# Designing a nanobody against a Runella rhodanese-like protein

A valine on a short helix stands out at this site, with four side chains of the starting nanobody gathered around it. It belongs to our target, a rhodanese-like domain-containing protein from Runella. All structures and binding effects here come from computation, not measurement.

Target: MKNSLFLLGFIFGLGACSSGQKAQTIDAKTFQNLIDTLPDEVVVDVRTGPELVGGVIPQAIHMDYNGPDFEKQIAKLDKNKPVLVYCATGGRSASAGELLLEKGFKKVYNLDGGLNGWRAAGYSTAIVAQ

Starting nanobody: QVQLQESGGGLVQAGDSLRLSCAASGRSFRIPLMGWFRQAPGKEREFVAASDSHDYYADSVKGRFTISRNNAKNTVYLQMNSLKPEDTAVYYCVALVYDKDSSPRSRISYVYWGQGTQVTVSS

Modelled complex:
């Protein structure tokens, strides 16, 4: 049965990376693991400014998806480096992820359930007081 | 680092007005957001108003409170009109600050809080 390699059609589906690209939506465990293991990733919180006051995923940077400067902000990121995006519930960050892929970013990950899911899964957030 | 100093609190009667001020000092970086939270006795700290490229208000204060900023002085103001006994709380200034040494990739957002100023509204 020399055709078993041809029948692994899931490779063809994965190889269709240019059509309808969507950010890979991943759970909190995988999101934390990528933060811990990737050497050069960026974590982006795409919520509004007031939403940040209650906490952020550690080491996140802020780029409000609904803000007037979002596209200018993402243009400054290195498109060859992984981008991990999240919002409160995952909706805005899914849209942000699609825009990032459209702009040529190669590896974009969306946090399933956003910060709400992150907390429900027991992962911590950071609030820095001076 | 950044320090926040509130002023303008006090004891007033229902229907009166107060104007709170909060000045940020220390190493000067971008301060994209400044705002106000409040905490009444026995209650959790709650959002009141904040300003970045937009102004944000809690529903309970819309139409009565106005936030404004003087960016040259790194100062935020809260004009509080038509005060009610329910507005009695300690009012805390908050600032979201980016470190000047951060690159876009490692831009770190910090949340700084002021010491708080008491507002008491007697009926």
């Amino acid at each position: 049965m020399k055709n078993s390699l041809f029948l692994l059609g899931f490779i063809f589906g994965l190889g269709a990376c240019s059509s309808g690209q969507k950010a890979q939506t991943i759970d909190a465990k995988t999101f934390q693991n990528l933060i811990d293991t990737l050497p050069d990733e960026v974590v982006v919180d795409v919520r509004t400014g007031p939403e940040l006051v209650g906490g952020v995923i550690p080491q996140a940077i802020h780029m409000d998806y609904n803000g007037p400067d979002f596209e200018k902000q993402i243009a400054k990121l290195d498109k060859n480096k992984p981008v991990l995006v999240y919002c409160a519930t995952g909706g805005r960050s899914a849209s942000a992820g699609e825009l990032l892929l459209e702009k040529g970013f190669k590896k974009v990950y969306n946090l399933d359930g956003g910060l709400n899911g992150w907390r429900a899964a027991g992962y911590s957030t950071a609030i820095v007081a001076q | 680092q950044v320090q926040l100093q509130e002023s303008g609190g006090g004891l007033v009667q229902a229907g009166d007005s107060l104007r709170l001020s909060c000045a940020a000092s220390g190493r000067s970086f971008r301060i994209p957001l400044m705002g106000w939270f409040r905490q009444a006795p026995g209650k959790e700290r709650e959002f009141v108003a904040a300003s970045d490229s937009h102004d944000y208000y809690a529903d309970s204060v819309k139409g009565r409170f106005t936030i404004s900023r003087n960016n040259a002085k790194n100062t935020v103001y809260l004009q509080m009109n038509s005060l009610k006994p329910e507005d009695t709380a300690v009012y805390y200034c908050v600032a979201l600050v980016y470190d000047k040494d951060s690159s876009p990739r490692s831009r770190i957002s910090y949340v700084y809080w002021g010491q708080g100023t008491q507002v008491t509204v007697s009926s």

Numbering runs sequentially along each chain, not by an antibody scheme. Residues belong to the nanobody unless marked as the target's. Each mutant is compared with the parent, the best design so far.

## L33I and Y112L

L33 in CDR1 rests on target G49 and P50, while Y112 in CDR3 grazes target V128 and Q130. Which binds more tightly, mutant or parent?

Result: The parent is predicted to, and it stays. The mutant finds no reliable pose. Isoleucine branches nearer the backbone and may fit poorly, but either mutation could be responsible.

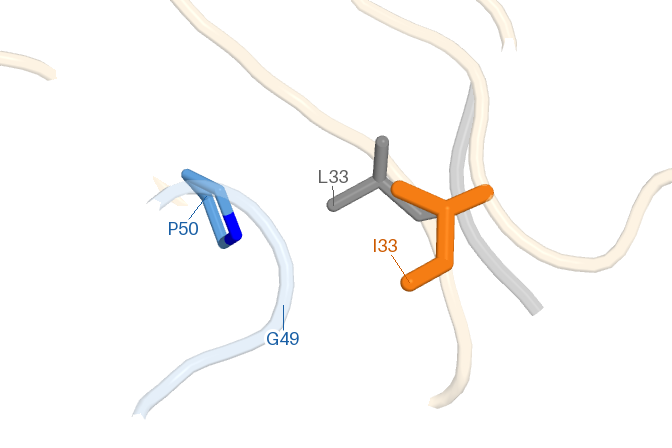
L33I beside target G49 and P50, with the old side chain gray, the new one orange and target residues blue. Only one of the repeated predictions is pictured each time, with dashes for its possible hydrogen bonds; a bond that most other predictions lack is treated as absent in the text.

## S53T and Y98Q

S53 in CDR2 has no lasting target contact. Y98 in CDR3 packs against target H62 and hydrogen-bonds to it. Should we expect a boost in binding?

Result: No, expect about the same, so the parent stays. Neither new residue holds a contact, which suggests that the tyrosine's interactions are dispensable here.

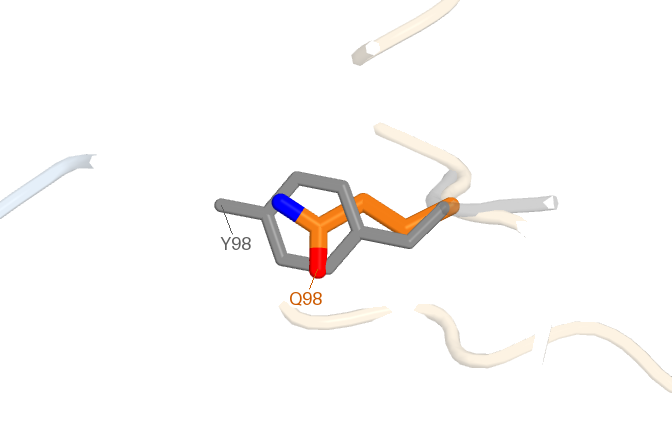
Y98Q, with the old binder laid onto the new pose and no target residue near enough to draw.

## H54R and Y110I

H54 in CDR2 leans on target P68, and Y110 in CDR3 on target V128. Could these mutations raise affinity?

Result: Yes, a gain is predicted, and both are kept. R54 forms a salt bridge with target D64 and a hydrogen bond to the backbone of target N66, while I110 meets target Q130. Arginine's reach and positive charge plausibly suit this acidic spot, though the two mutations share the credit.

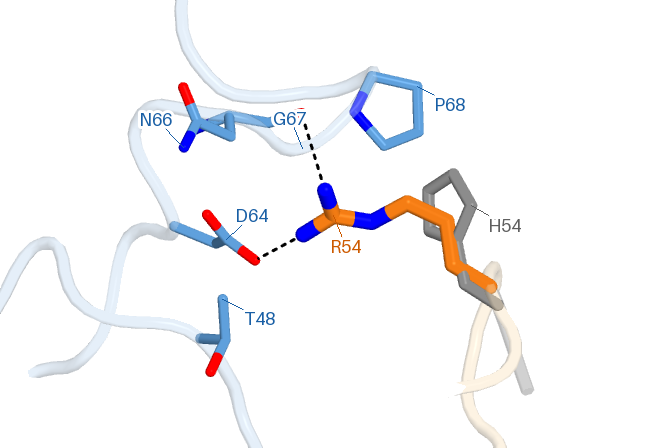
H54R among target T48, D64, N66, G67 and P68.

## I110S

I110 lies against target Q130. Does the serine mutant or the parent bind more tightly?

Result: The mutant is predicted to, and it becomes the parent. S110 only brushes target V128 and Q130. Elsewhere, S106 gains a backbone-to-backbone hydrogen bond with target H62, R107 hydrogen-bonds to target Q59, and I108 leaves target A60. A smaller side chain may let CDR3 settle differently.

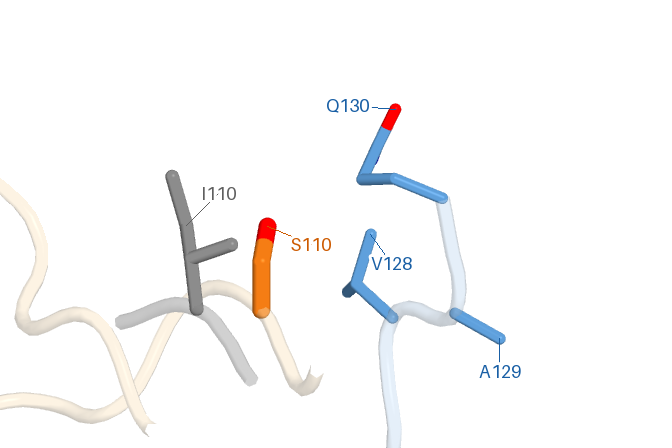
I110S near target V128, A129 and Q130.

## L33I and R54A

L33 sits on target G49 and P50, and R54 engages target D64 and N66. Should we expect stronger binding?

Result: No, expect a steep decline, so both are discarded. No dependable pose emerges. Alanine cannot form the salt bridge, but L33I also appears in the earlier mutant that lost its pose, so the blame cannot be divided.

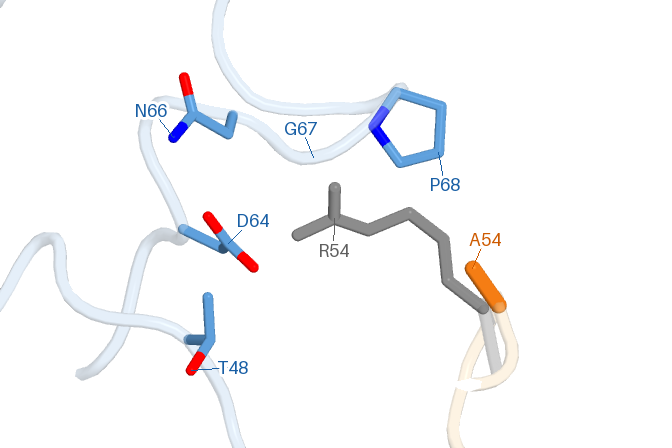
R54A near target D64 and N66, with the mutant laid onto the parent's pose.

## R54T and Y56L

R54 bonds with target D64 and N66, while Y56, also in CDR2, covers target T48 and P50. Could this pair improve affinity?

Result: No, binding likely weakens, and the parent stays. L56 keeps the tyrosine's partners, but T54 rests on target P68 without either polar bond, and V94 loses target V53. The missing salt bridge is a likely cause, although Y56L may contribute.

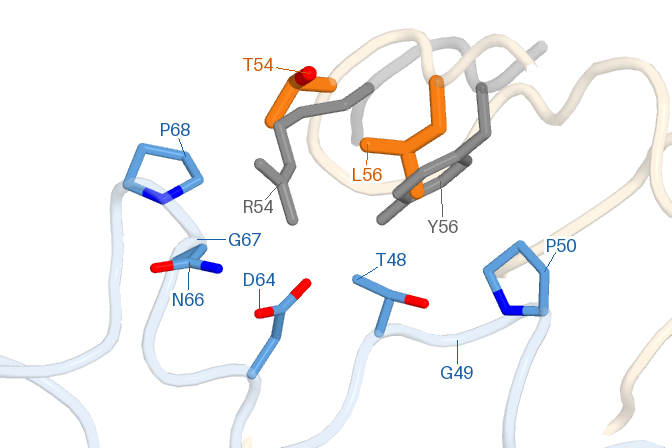
R54T and Y56L near target T48, P50, D64, N66 and P68.

## S106K and R107N

In CDR3, the S106 backbone pairs with that of target H62, and R107 hydrogen-bonds to target Q59. Which binds better, mutant or parent?

Result: Neither; they look equivalent in the prediction, and the parent stays. Both new residues merely skim this stretch, and R105 loses its packing on target I61. The two hydrogen bonds therefore seem less important than they look.

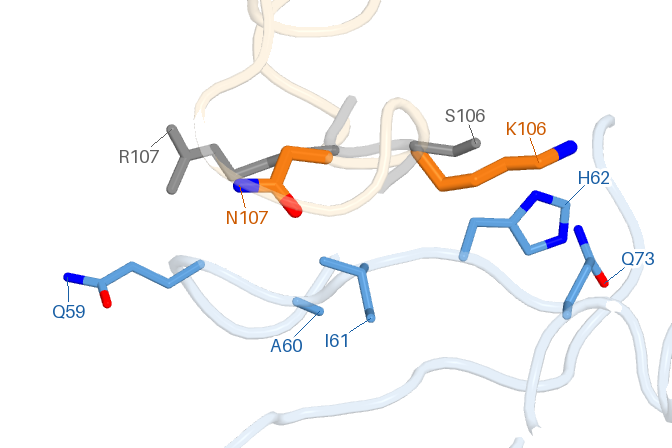
S106K and R107N alongside target Q59, A60, I61 and H62.

## R54N and R107T

R54 reaches target D64 and N66, and R107 reaches target Q59. Should we expect a boost from replacing both?

Result: No, expect a decline, so neither is kept. N54 just grazes target P68, T107 grazes target A60 and I61, and S106 loses its backbone bond. Since the previous mutant gives up similar CDR3 contacts at no evident cost, the short, neutral residue at 54 is the likelier cause.

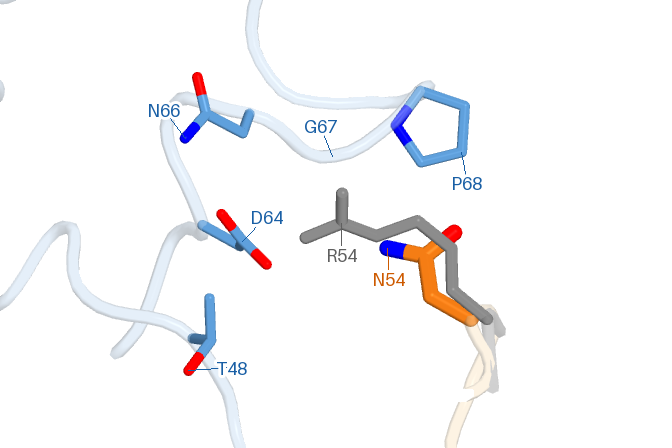
R54N near target D64, N66 and P68.

## P104A and I108V

In CDR3, P104 has no stable target contact, while I108 touches target L52, V56 and H62. Could these mutations strengthen binding?

Result: Yes, they likely do, and both carry forward. A104 makes no steady contact, and V108 now packs against target I127. Valine may fit that hydrophobic neighbor well, or removing proline may relax the loop.

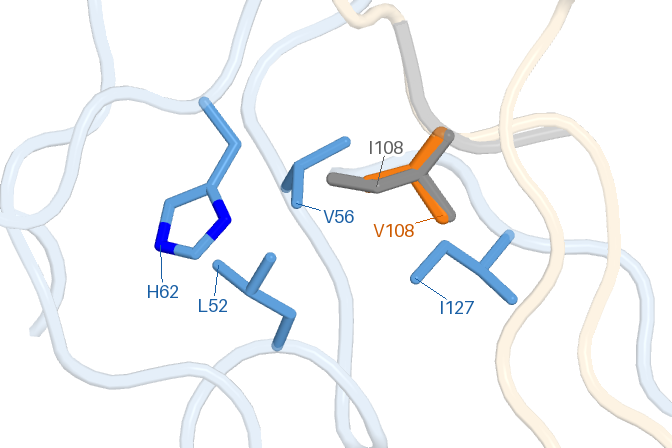
I108V among target L52, V56, H62 and I127.

## R107K and Y112I

In this parent, R107 only skims target Q59, A60 and I61, and Y112 rests on target Q130. Does mutant or parent hold the target more tightly?

Result: They are predicted to be about equal, so the parent stays. K107 packs against target Q59, while I112 hardly reaches target Q130. These contacts may matter little, or the changes may cancel.

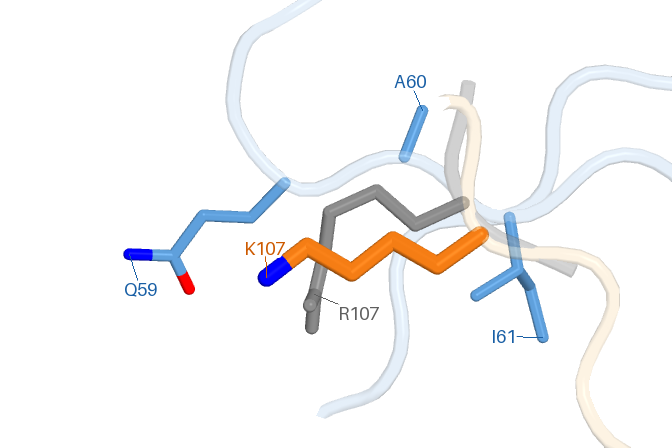
R107K beside target Q59, A60 and I61.

## F29S and V97E

Neither F29 in CDR1 nor V97 in CDR3 keeps a contact with the target. Should we expect tighter binding?

Result: Yes, a boost is likely, and both are kept. The new residues also stay off the target, though V108 gains packing on target L52. The contacts offer no clear explanation for the gain.

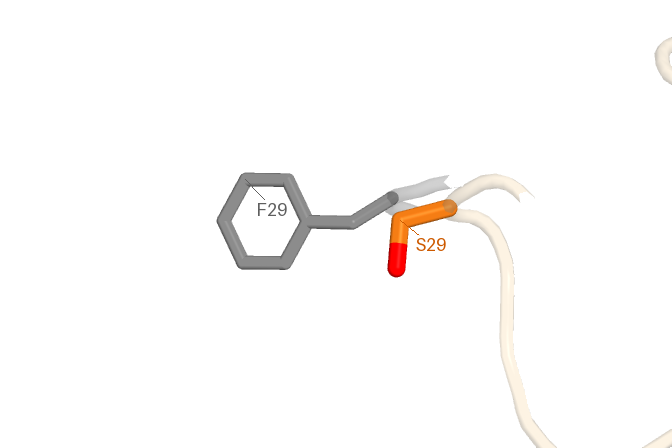
F29S, with no target residue near enough to draw.

## S109V and V111W

In CDR3, S109 brushes target V128. V111 packs on target V53 and shares a backbone hydrogen bond with target V128. Could larger side chains boost affinity?

Result: No, they likely reduce it, and the parent stays. V109 reaches target L52 and H62. W111 spreads over target G49, L52, V53 and A129 and adds a backbone bond to target Q130. However, A50, V94 and L96 lose their respective contacts with target P50, V53 and L52, and D52 approaches the like-charged target D64. The added bulk may push the interface out of its fit.

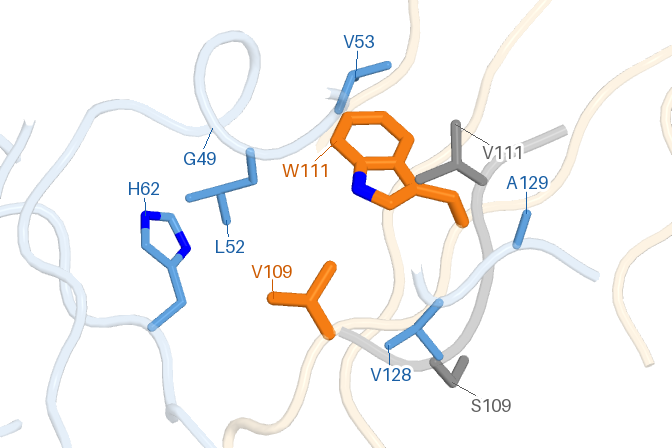
S109V and V111W near target G49, L52, V53, H62, V128 and A129.

## S28T and D101I

S28 in CDR1 and D101 in CDR3 both lack steady target contacts. Which binds more tightly, mutant or parent?

Result: The mutant is predicted to, and it takes over as parent. T28 stays off the target, I101 lightly touches target I61, and L96 loses target L52. Removing a charge near a hydrophobic residue might help, but such a faint contact explains little.

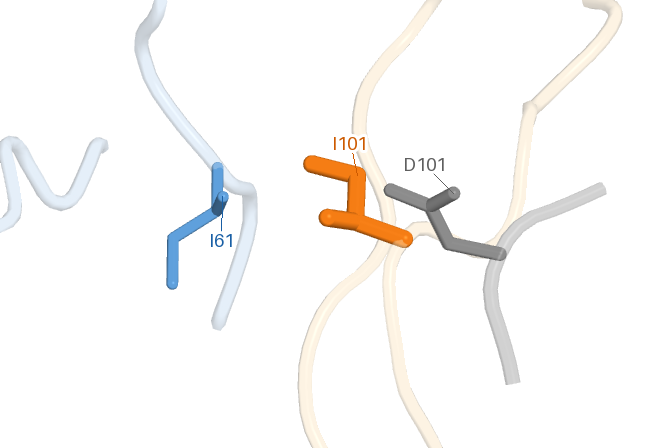
D101I near target I61.

## A50P

A50 in CDR2 sits against target P50. Should we expect proline to boost binding?

Result: No, expect a large drop, so alanine stays. The mutant yields no trustworthy pose. Proline restricts the backbone and removes its hydrogen-bond donor, which may distort the surface that cradles the target helix.

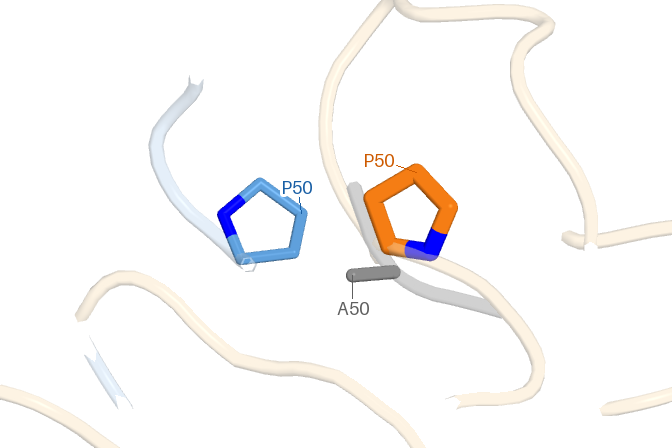
A50P facing target P50, with the mutant laid onto the parent's pose.

## K100S and R105G

In CDR3, K100 has no lasting target contact, and R105 lies against target I61. Could these mutations increase affinity?

Result: No, binding likely falls, and both are dropped. S100 makes no steady contact and G105 only grazes target I61, H62, M63 and Q73, although R107 gains a hydrogen bond to the backbone of target Q59. An earlier mutant loses the R105 packing without penalty, so added flexibility or reduced positive charge may matter more.

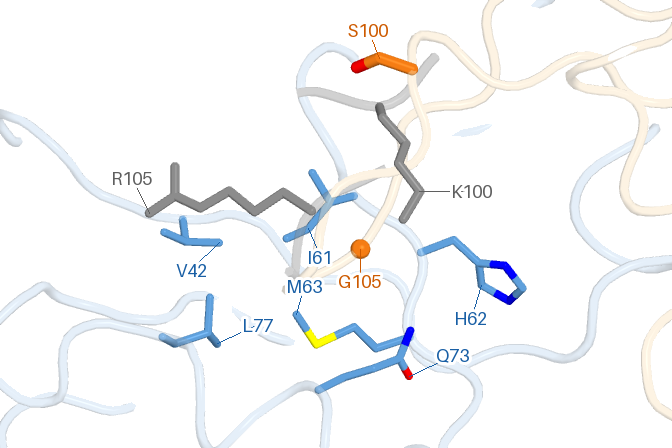
K100S and R105G, with target V42, I61, H62, M63, Q73 and L77 drawn.

## The final design

The best design carries S28T, F29S, H54R, V97E, D101I, P104A, I108V and Y110S. It is predicted to bind far better than the start, with a confidently modelled interface.

Final nanobody: QVQLQESGGGLVQAGDSLRLSCAASGRTSRIPLMGWFRQAPGKEREFVAASDSRDYYADSVKGRFTISRNNAKNTVYLQMNSLKPEDTAVYYCVALEYDKISSARSRVSSVYWGQGTQVTVSS

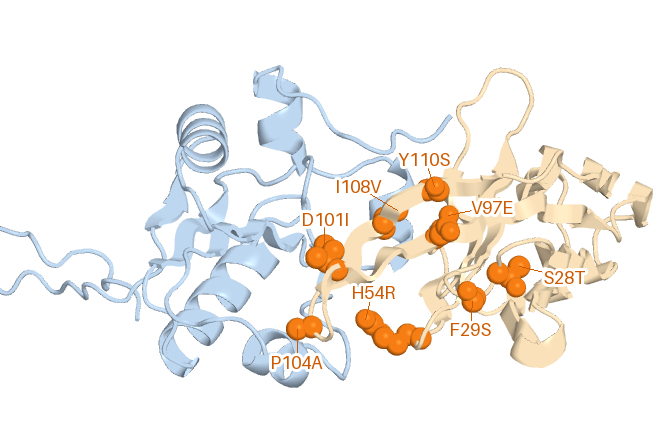
The final complex, with the target pale blue, the nanobody pale orange and the changed side chains as orange spheres.

## What this target wants

The predictions favor close hydrophobic packing around the target helix. L33, F47, A50 and Y56 surround target P50, while F37, V94, L96, V111 and W113 surround target V53. V108 meets target L52 and I127.

They also favor a long, positive side chain at 54, facing target D64 and N66, and a small serine over isoleucine at 110. The hydrogen bonds from Y98, S106 and R107 to target H62 and Q59 appear replaceable.

The clearest thing to avoid is proline at 50. Paired mutations also argue against short neutral residues at 54, isoleucine at 33, added bulk at 109 and 111, and K100S with R105G. More contacts alone do not guarantee better predicted binding.